# Side-chain recognition of an HMA domain by a minibinder

Target, an HMA domain-containing protein from Bacillaceae: MMKAVLQIEPLGCAGCVKKIEDHLSQLNGVKSVNVFPQLGKVRMVFDQTKVNEERLEKTMSTLGFPVISIRN

Starting binder, 92 residues: REITGRLIRREGGIEEFEMRYGDELRIDAIRRGDTAFFDVYARRGNRHRFAATVVIETPFKDNPDMDAEDRALQMMDVFLKNLPEIRRAVAQ

Structure prediction before any mutation:
């Protein structure tokens, strides 16, 4: 299991938080998703043999929330 | 504009944090249940001096997967959400 924090722009709406949570949680290998909207941070726990940071970043970009940086 | 923080202690249903909002504010924060207590110290010259205590009622998450970093992130997020009220209290 690997932990990462994705930095995005701060979020202003509850629908945005739910959209991120729902789509990331559906990915095979994602164990947990915690969204901190005022900080613009998404904390991830995932199985790195099943999903990688590139896949997480691409998913976020497709949802309309481009990832600014990732910290492990 | 930068906020930093860490969980100091988590015991007996109480979580204690220390946080900084840039060089402007230093914050000692406590969570008990769905209540946050912020003891806010504002920069005055070369020191931070006590300015206000602000009490915020807000739902907190307690997911089993949350570690100390998650809990610090949550408290920082609560602080930022309520920053306008906190600044008004500091200005009094």
């Amino acid at each position: 299991m690997m932990k990462a924090v994705l930095q995005i722009e701060p979020l202003g709406c509850a629908g945005c938080v739910k959209k991120i949570e729902d789509h990331l949680s559906q990915l095979n290998g994602v164990k947990s998703v915690n969204v901190f909207p005022q900080l613009g941070k998404v904390r991830m726990v995932f199985d790195q043999t099943k999903v990688n940071e590139e896949r997480l970043e691409k998913t976020m970009s497709t949802l309309g929330f481009p990832v600014i940086s990732i910290r492990n | 504009r930068e906020i930093t923080g860490r969980l100091i202690r988590r015991e007996g249903g109480i979580e204690e944090f220390e946080m900084r909002y840039g060089d402007e504010l230093r914050i000692d924060a406590i969570r008990r249940g769905d209540t946050a207590f912020f003891d806010v110290y504002a920069r005055r010259g070369n020191r931070h001096r006590f300015a206000a205590t602000v009490v915020i009622e807000t739902p907190f998450k307690d997911n089993p997967d949350m570690d100390a970093e998650d809990r610090a992130l949550q408290m920082m997020d609560v602080f930022l959400k309520n920053l306008p009220e906190i600044r008004r209290a500091v200005a009094q």

The site combined a strand surface, bearing the target's Lys3, Arg43, Arg71 and aromatic Phe36, with a loop containing Pro37, Gln38 and Leu39. The binder approached through its helix and the preceding loop. All structures, and all judgments of whether binding rose, fell or held, were computed rather than measured. Each design substituted residues in the incumbent, the best binder up to that point.

## Threonine in place of Glu16, leucine in place of Glu18

This design was predicted to associate about as readily as the incumbent, which stayed. Both positions lay in the binder's second strand and made no lasting target contact before or after, so removing their charges apparently mattered little.

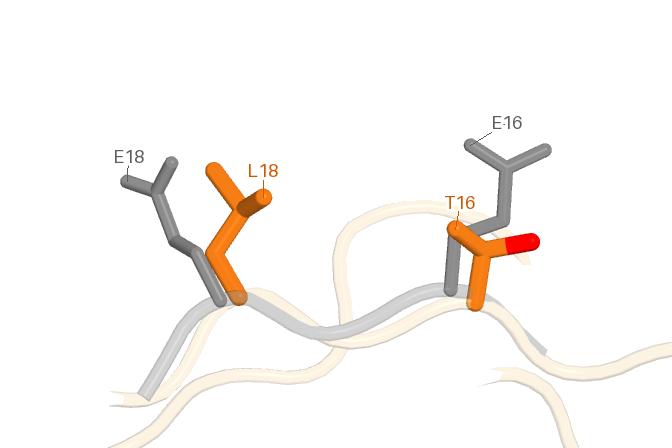
Thr16 and Leu18, with old side chains gray and new ones orange; target residues, blue in close-ups, are too distant to appear. Each close-up shows one of several predicted models, with close polar atoms joined by dashes; the description keeps to bonds found in a majority of the models.

## Tyrosine in place of Asp65, leucine in place of Asp77, methionine in place of Leu80

In the model, this looked like a large step backward, with no reliable bound arrangement. The binder's loop residue Asp65 had hydrogen-bonded to the target's Ser32. On the helix, Leu80 had rested against the target's Gln38 and Leu39, while Asp77 hydrogen-bonded to their backbone. Leucine's side chain cannot form such bonds, a plausible but unisolated cause.

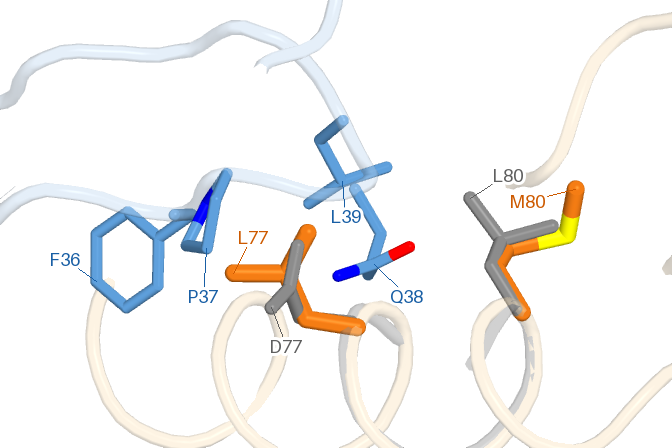
Leu77 and Met80, overlaid on the earlier pose, beside target residues Phe36 to Leu39.

## Valine in place of Ile3, tryptophan in place of Glu69

The predicted change in binding was a decrease. Position 3, in the binder's first strand, grazed the target's Leu39 either way. The helix residue Glu69 had formed salt bridges with the target's Arg43 and Arg71; tryptophan instead lay against Val5, Arg43 and Asn72. The added packing apparently failed to repay the lost charge pairing.

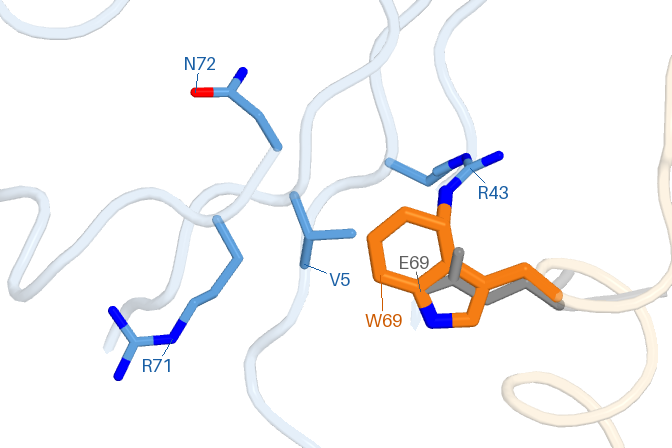
Trp69 with the target's Val5, Arg43, Arg71 and Asn72.

## Tyrosine in place of Asn63, phenylalanine in place of Asp77, glutamate in place of Lys81

These substitutions sharply reduced predicted affinity and left the binder's placement uncertain. Its loop residue Asn63 had hydrogen-bonded to the target's Asn34, and its helix residue Lys81 had leaned on Gln38. Phenylalanine could not reproduce Asp77's bonds to the target backbone, though any of the three changes might have contributed.

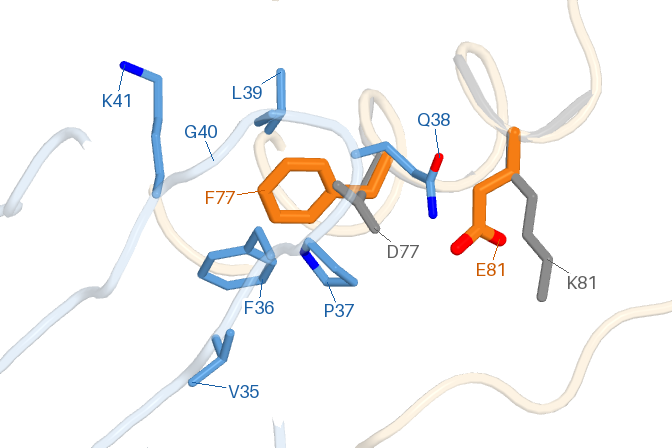
Phe77 and Glu81, overlaid on the earlier pose, beside target residues Val35 to Lys41.

## Serine in place of Asp65, aspartate in place of Glu69, leucine in place of Lys81

This binder roughly matched the incumbent in predicted binding and was not adopted. Ser65 lost the hydrogen bond to the target's Ser32, and Leu81 preserved the contact with Gln38. The shorter Asp69 still paired with the target's Arg43, though not Arg71, suggesting that charge mattered more here than reach.

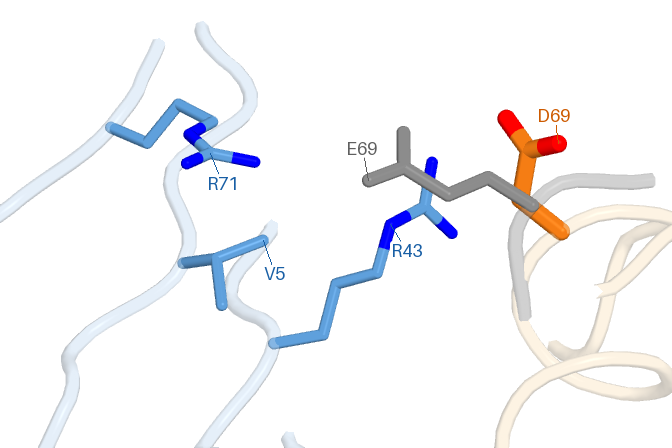
Asp69 with the target's Val5, Arg43 and Arg71.

## Aspartate in place of Asn63, isoleucine in place of Val90

The design was predicted to bind more tightly and became the incumbent. Neither Asp63 nor the helix residue Ile90 held a persistent target contact. The binder's Lys61 took over hydrogen bonding to the target's Asn34, while Asp65 left Ser32. Extra negative charge may have suited the basic site, but the contacts did not explain the gain.

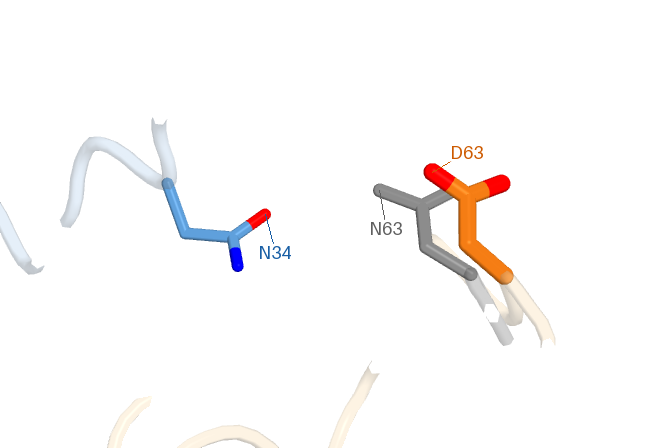
Asp63 near the target's Asn34.

## Tyrosines in place of Leu73 and Gln74, glutamate in place of Asp77

Association was predicted to be far less favorable. On the helix, Tyr73 kept leucine's contacts with the target's Phe36 and Leu39 and added others, including a hydrogen bond to Arg71. Tyr74 still met Phe36, and Glu77 retained the backbone bonds. However, the binder's Asp67 and Glu69 lost their salt bridges to the target's Arg43. The larger side chains may together have disturbed the fit.

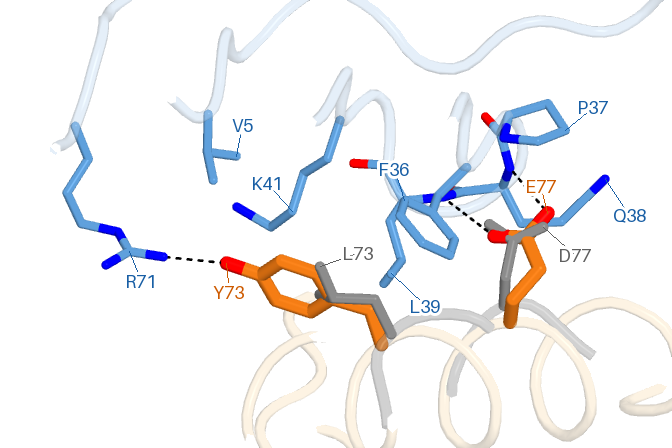
Glu77 and Tyr73 among target residues including Phe36, Gln38, Leu39 and Arg71.

## Arginine in place of Asp28, isoleucine in place of Val55, glutamine in place of Met76

Computationally, this looked like an improvement, and all three substitutions were kept. The binder's strand positions 28 and 55 remained out of steady contact. On the helix, Gln76 lay against the target's Leu39 as methionine had, so a polar side chain was acceptable there. The contacts left the gain unexplained.

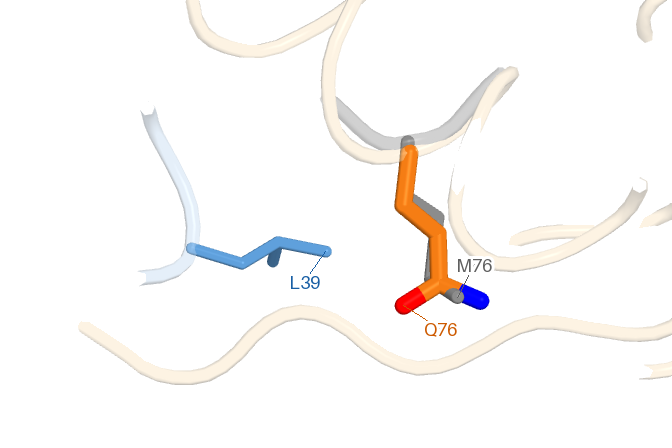
Gln76 beside the target's Leu39.

## Serine in place of Asp67, leucine in place of Gln74, glutamine in place of Asp77

Predicted binding fell steeply, and no dependable complex emerged. The binder's loop residue Asp67 had paired with the target's Lys3 and Arg43, and Gln74 had touched Phe36. Serine cannot form salt bridges, and neutral Gln77 would probably accept backbone hydrogen bonds more weakly than aspartate. Either loss could have contributed.

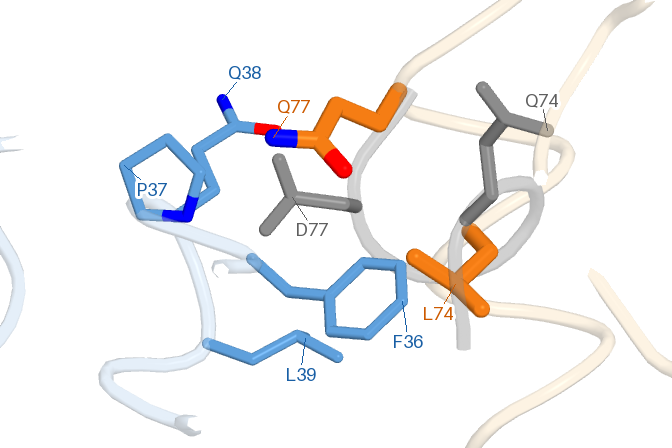
Gln77 and Leu74 beside target residues Phe36 to Leu39.

## Serine in place of Lys61, alanine in place of Lys81, glutamate in place of Arg87

The combination enhanced predicted affinity and became the incumbent. Ser61 only brushed the target's Asn34, Ala81 still met Gln38, and the helix residue Glu87 made no lasting contact. The binder's Asp63 gained a hydrogen bond to the target's Ser32 and Asp65 a salt bridge to Lys31, while Asp67 and Glu69 released Arg43. Each substitution removed positive charge, which plausibly suited this basic surface.

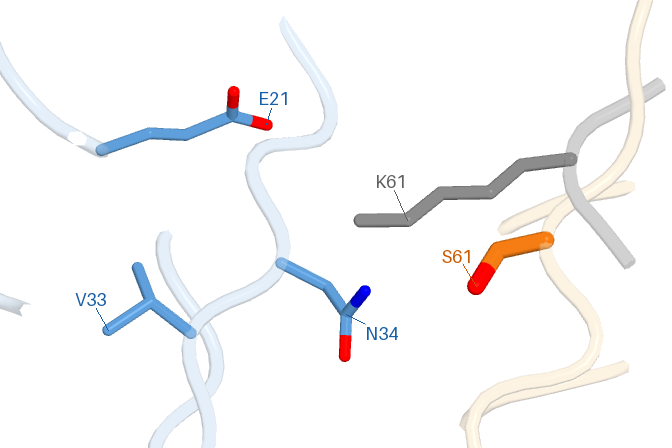
Ser61 near the target's Glu21, Val33 and Asn34.

## Arginine in place of Glu69, glutamates in place of Asp70 and Asp77

This binder was predicted to underperform the incumbent badly, with no trustworthy placement. Its Glu69 had paired with the target's Lys3 and Arg71, and its Asp70 with Lys3 and Arg43. Arg69 probably introduced repulsion, while the longer acids at 70 and 77 may have fitted poorly.

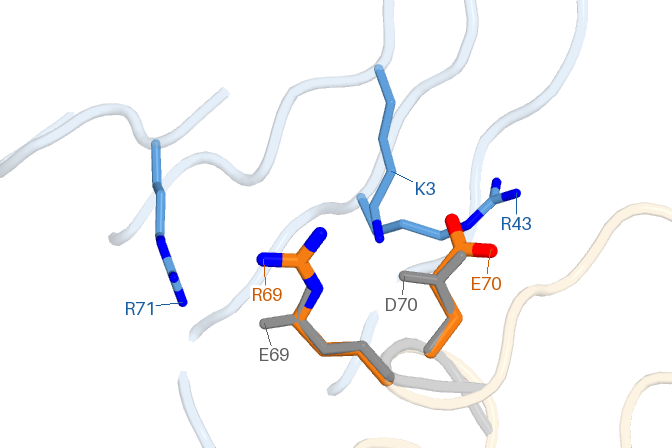
Glu70 and Arg69, overlaid on the earlier pose, with the target's Lys3, Arg43 and Arg71.

## Glutamine in place of Asp70, valine in place of Leu73, arginine in place of Ala81

The model predicted much looser binding and found no convincing complex. Gln70 removed a charged partner of the target's Lys3 and Arg43. Valine, shorter and less suited to helices, may have missed leucine's contacts with the target's Phe36, Leu39 and Lys41. Arg81 restored positive charge near Gln38. Their effects could not be separated.

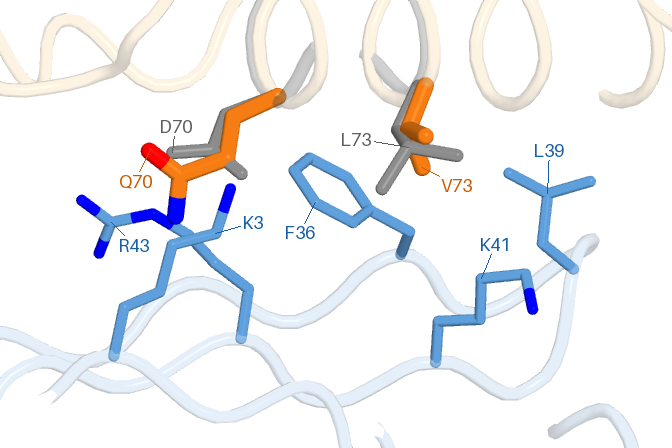
Val73 and Gln70, overlaid on the earlier pose, with the target's Lys3, Phe36, Leu39, Lys41 and Arg43.

## Phenylalanine in place of Asp77, leucine in place of Ala81

This design was expected to associate far less readily, and its position on the target was unresolved. Because Leu81 had been tolerated in an earlier combination, suspicion fell on Phe77, whose ring could not accept hydrogen bonds from the backbone of the target's Gln38 and Leu39.

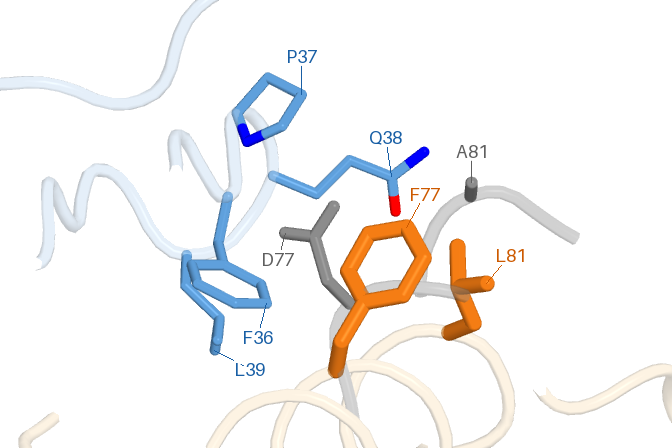
Phe77 and Leu81 beside target residues Phe36 to Leu39.

## Glutamate in place of Asp63, isoleucine in place of Met66

The prediction showed a major step backward, with the binder repositioned. In its loop, Glu63 lost the hydrogen bond to the target's Ser32, and Ile66 lost methionine's contact with Asn34. The binder's Asp65 also left the target's Lys31 and Ser32, although Asp67 and Glu69 regained Arg43. The loop's fit seemed sensitive to side-chain length or branching.

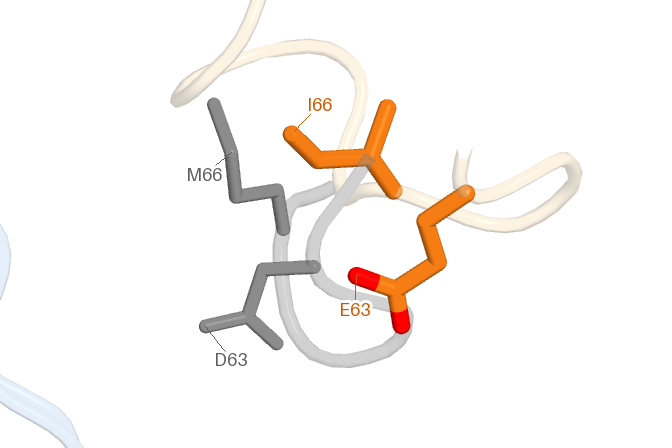
Glu63 and Ile66, with the old binder overlaid on the new pose and no target residue close enough to draw.

## Tyrosine in place of Met66, glutamine in place of Asp70

The computed change in binding was a large decrease, without a credible bound arrangement. Tyrosine may have fitted against the target's Asn34 less well than flexible methionine. Gln70 again forfeited the salt bridges to the target's Lys3 and Arg43, a likely but unproven contributor.

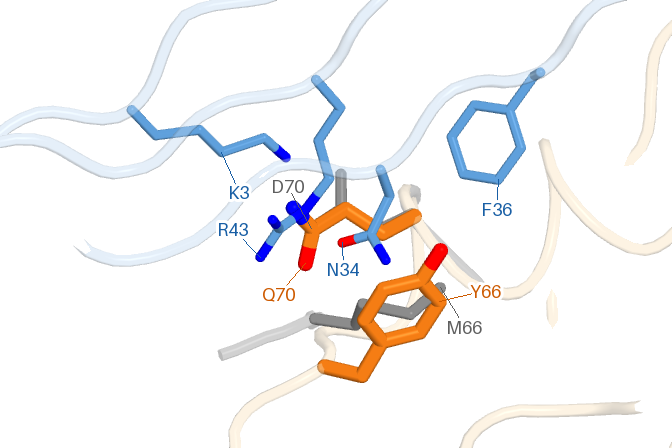
Gln70 and Tyr66, overlaid on the earlier pose, with the target's Lys3, Asn34, Phe36 and Arg43.

## Proline in place of Ile3, methionine in place of Glu69, phenylalanine in place of Leu80

These substitutions strongly reduced predicted affinity. Pro3 lay against the target's Leu39, and Phe80 kept contact with Gln38 and Leu39. Met69, however, exchanged salt bridges to the target's Lys3 and Arg71 for contact with Arg43. The binder's Glu2 and Asp67 gained salt bridges, but Asp63 and Asp65 released the target's Ser32 and Lys31. As with tryptophan, packing at 69 seemed a poor substitute for charge.

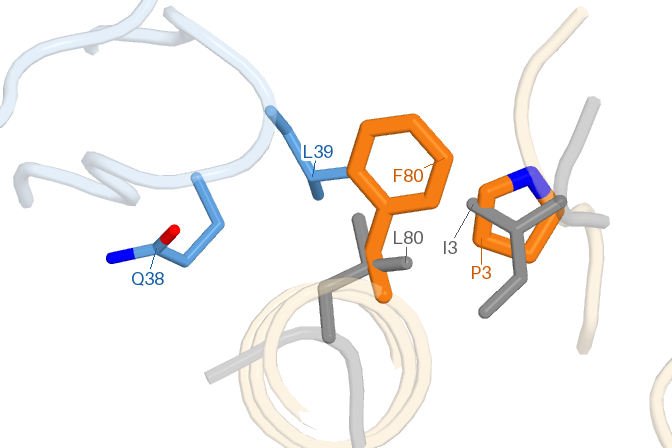
Phe80 and Pro3 beside the target's Gln38 and Leu39.

## What the predictions favored

The best design, predicted to bind far better than the start through a confidently modelled interface, carried Arg28, Ile55, Ser61, Asp63, Gln76, Ala81, Glu87 and Ile90.

Final binder: REITGRLIRREGGIEEFEMRYGDELRIRAIRRGDTAFFDVYARRGNRHRFAATVIIETPFSDDPDMDAEDRALQMQDVFLANLPEIERAIAQ

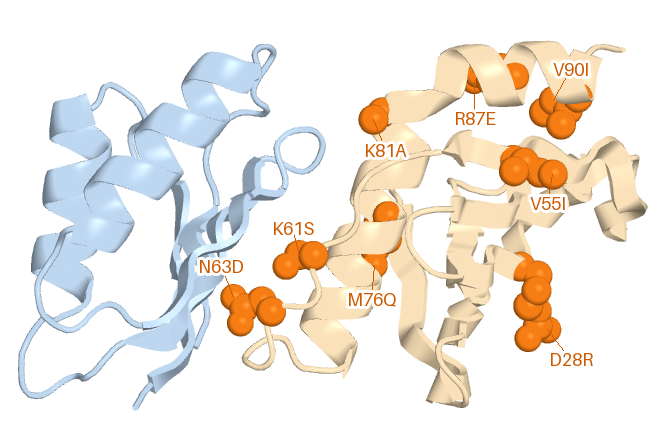
The final complex, target pale blue and binder pale orange, with substituted side chains as orange spheres.

The predictions favored acids at binder positions 65, 67, 69 and 70, facing the target's Lys31, Lys3, Arg43 and Arg71, although serine at 65 was tolerated early on. In the loop, Asp63 hydrogen-bonded to the target's Ser32 and Met66 rested on Asn34. Along the helix, Leu73, Gln74, Gln76 and Leu80 covered the target's Phe36, Gln38 and Leu39, and alanine sufficed at 81. The binder's Asp77 bonded to the target loop's backbone, and every design replacing it fared far worse, though it was never changed alone.

The predictions disfavored neutralizing Glu69 or Asp70, adding positive charge near the basic patch, and crowding the interface with aromatic rings. They favored short, well-placed carboxylates beside modest nonpolar contacts.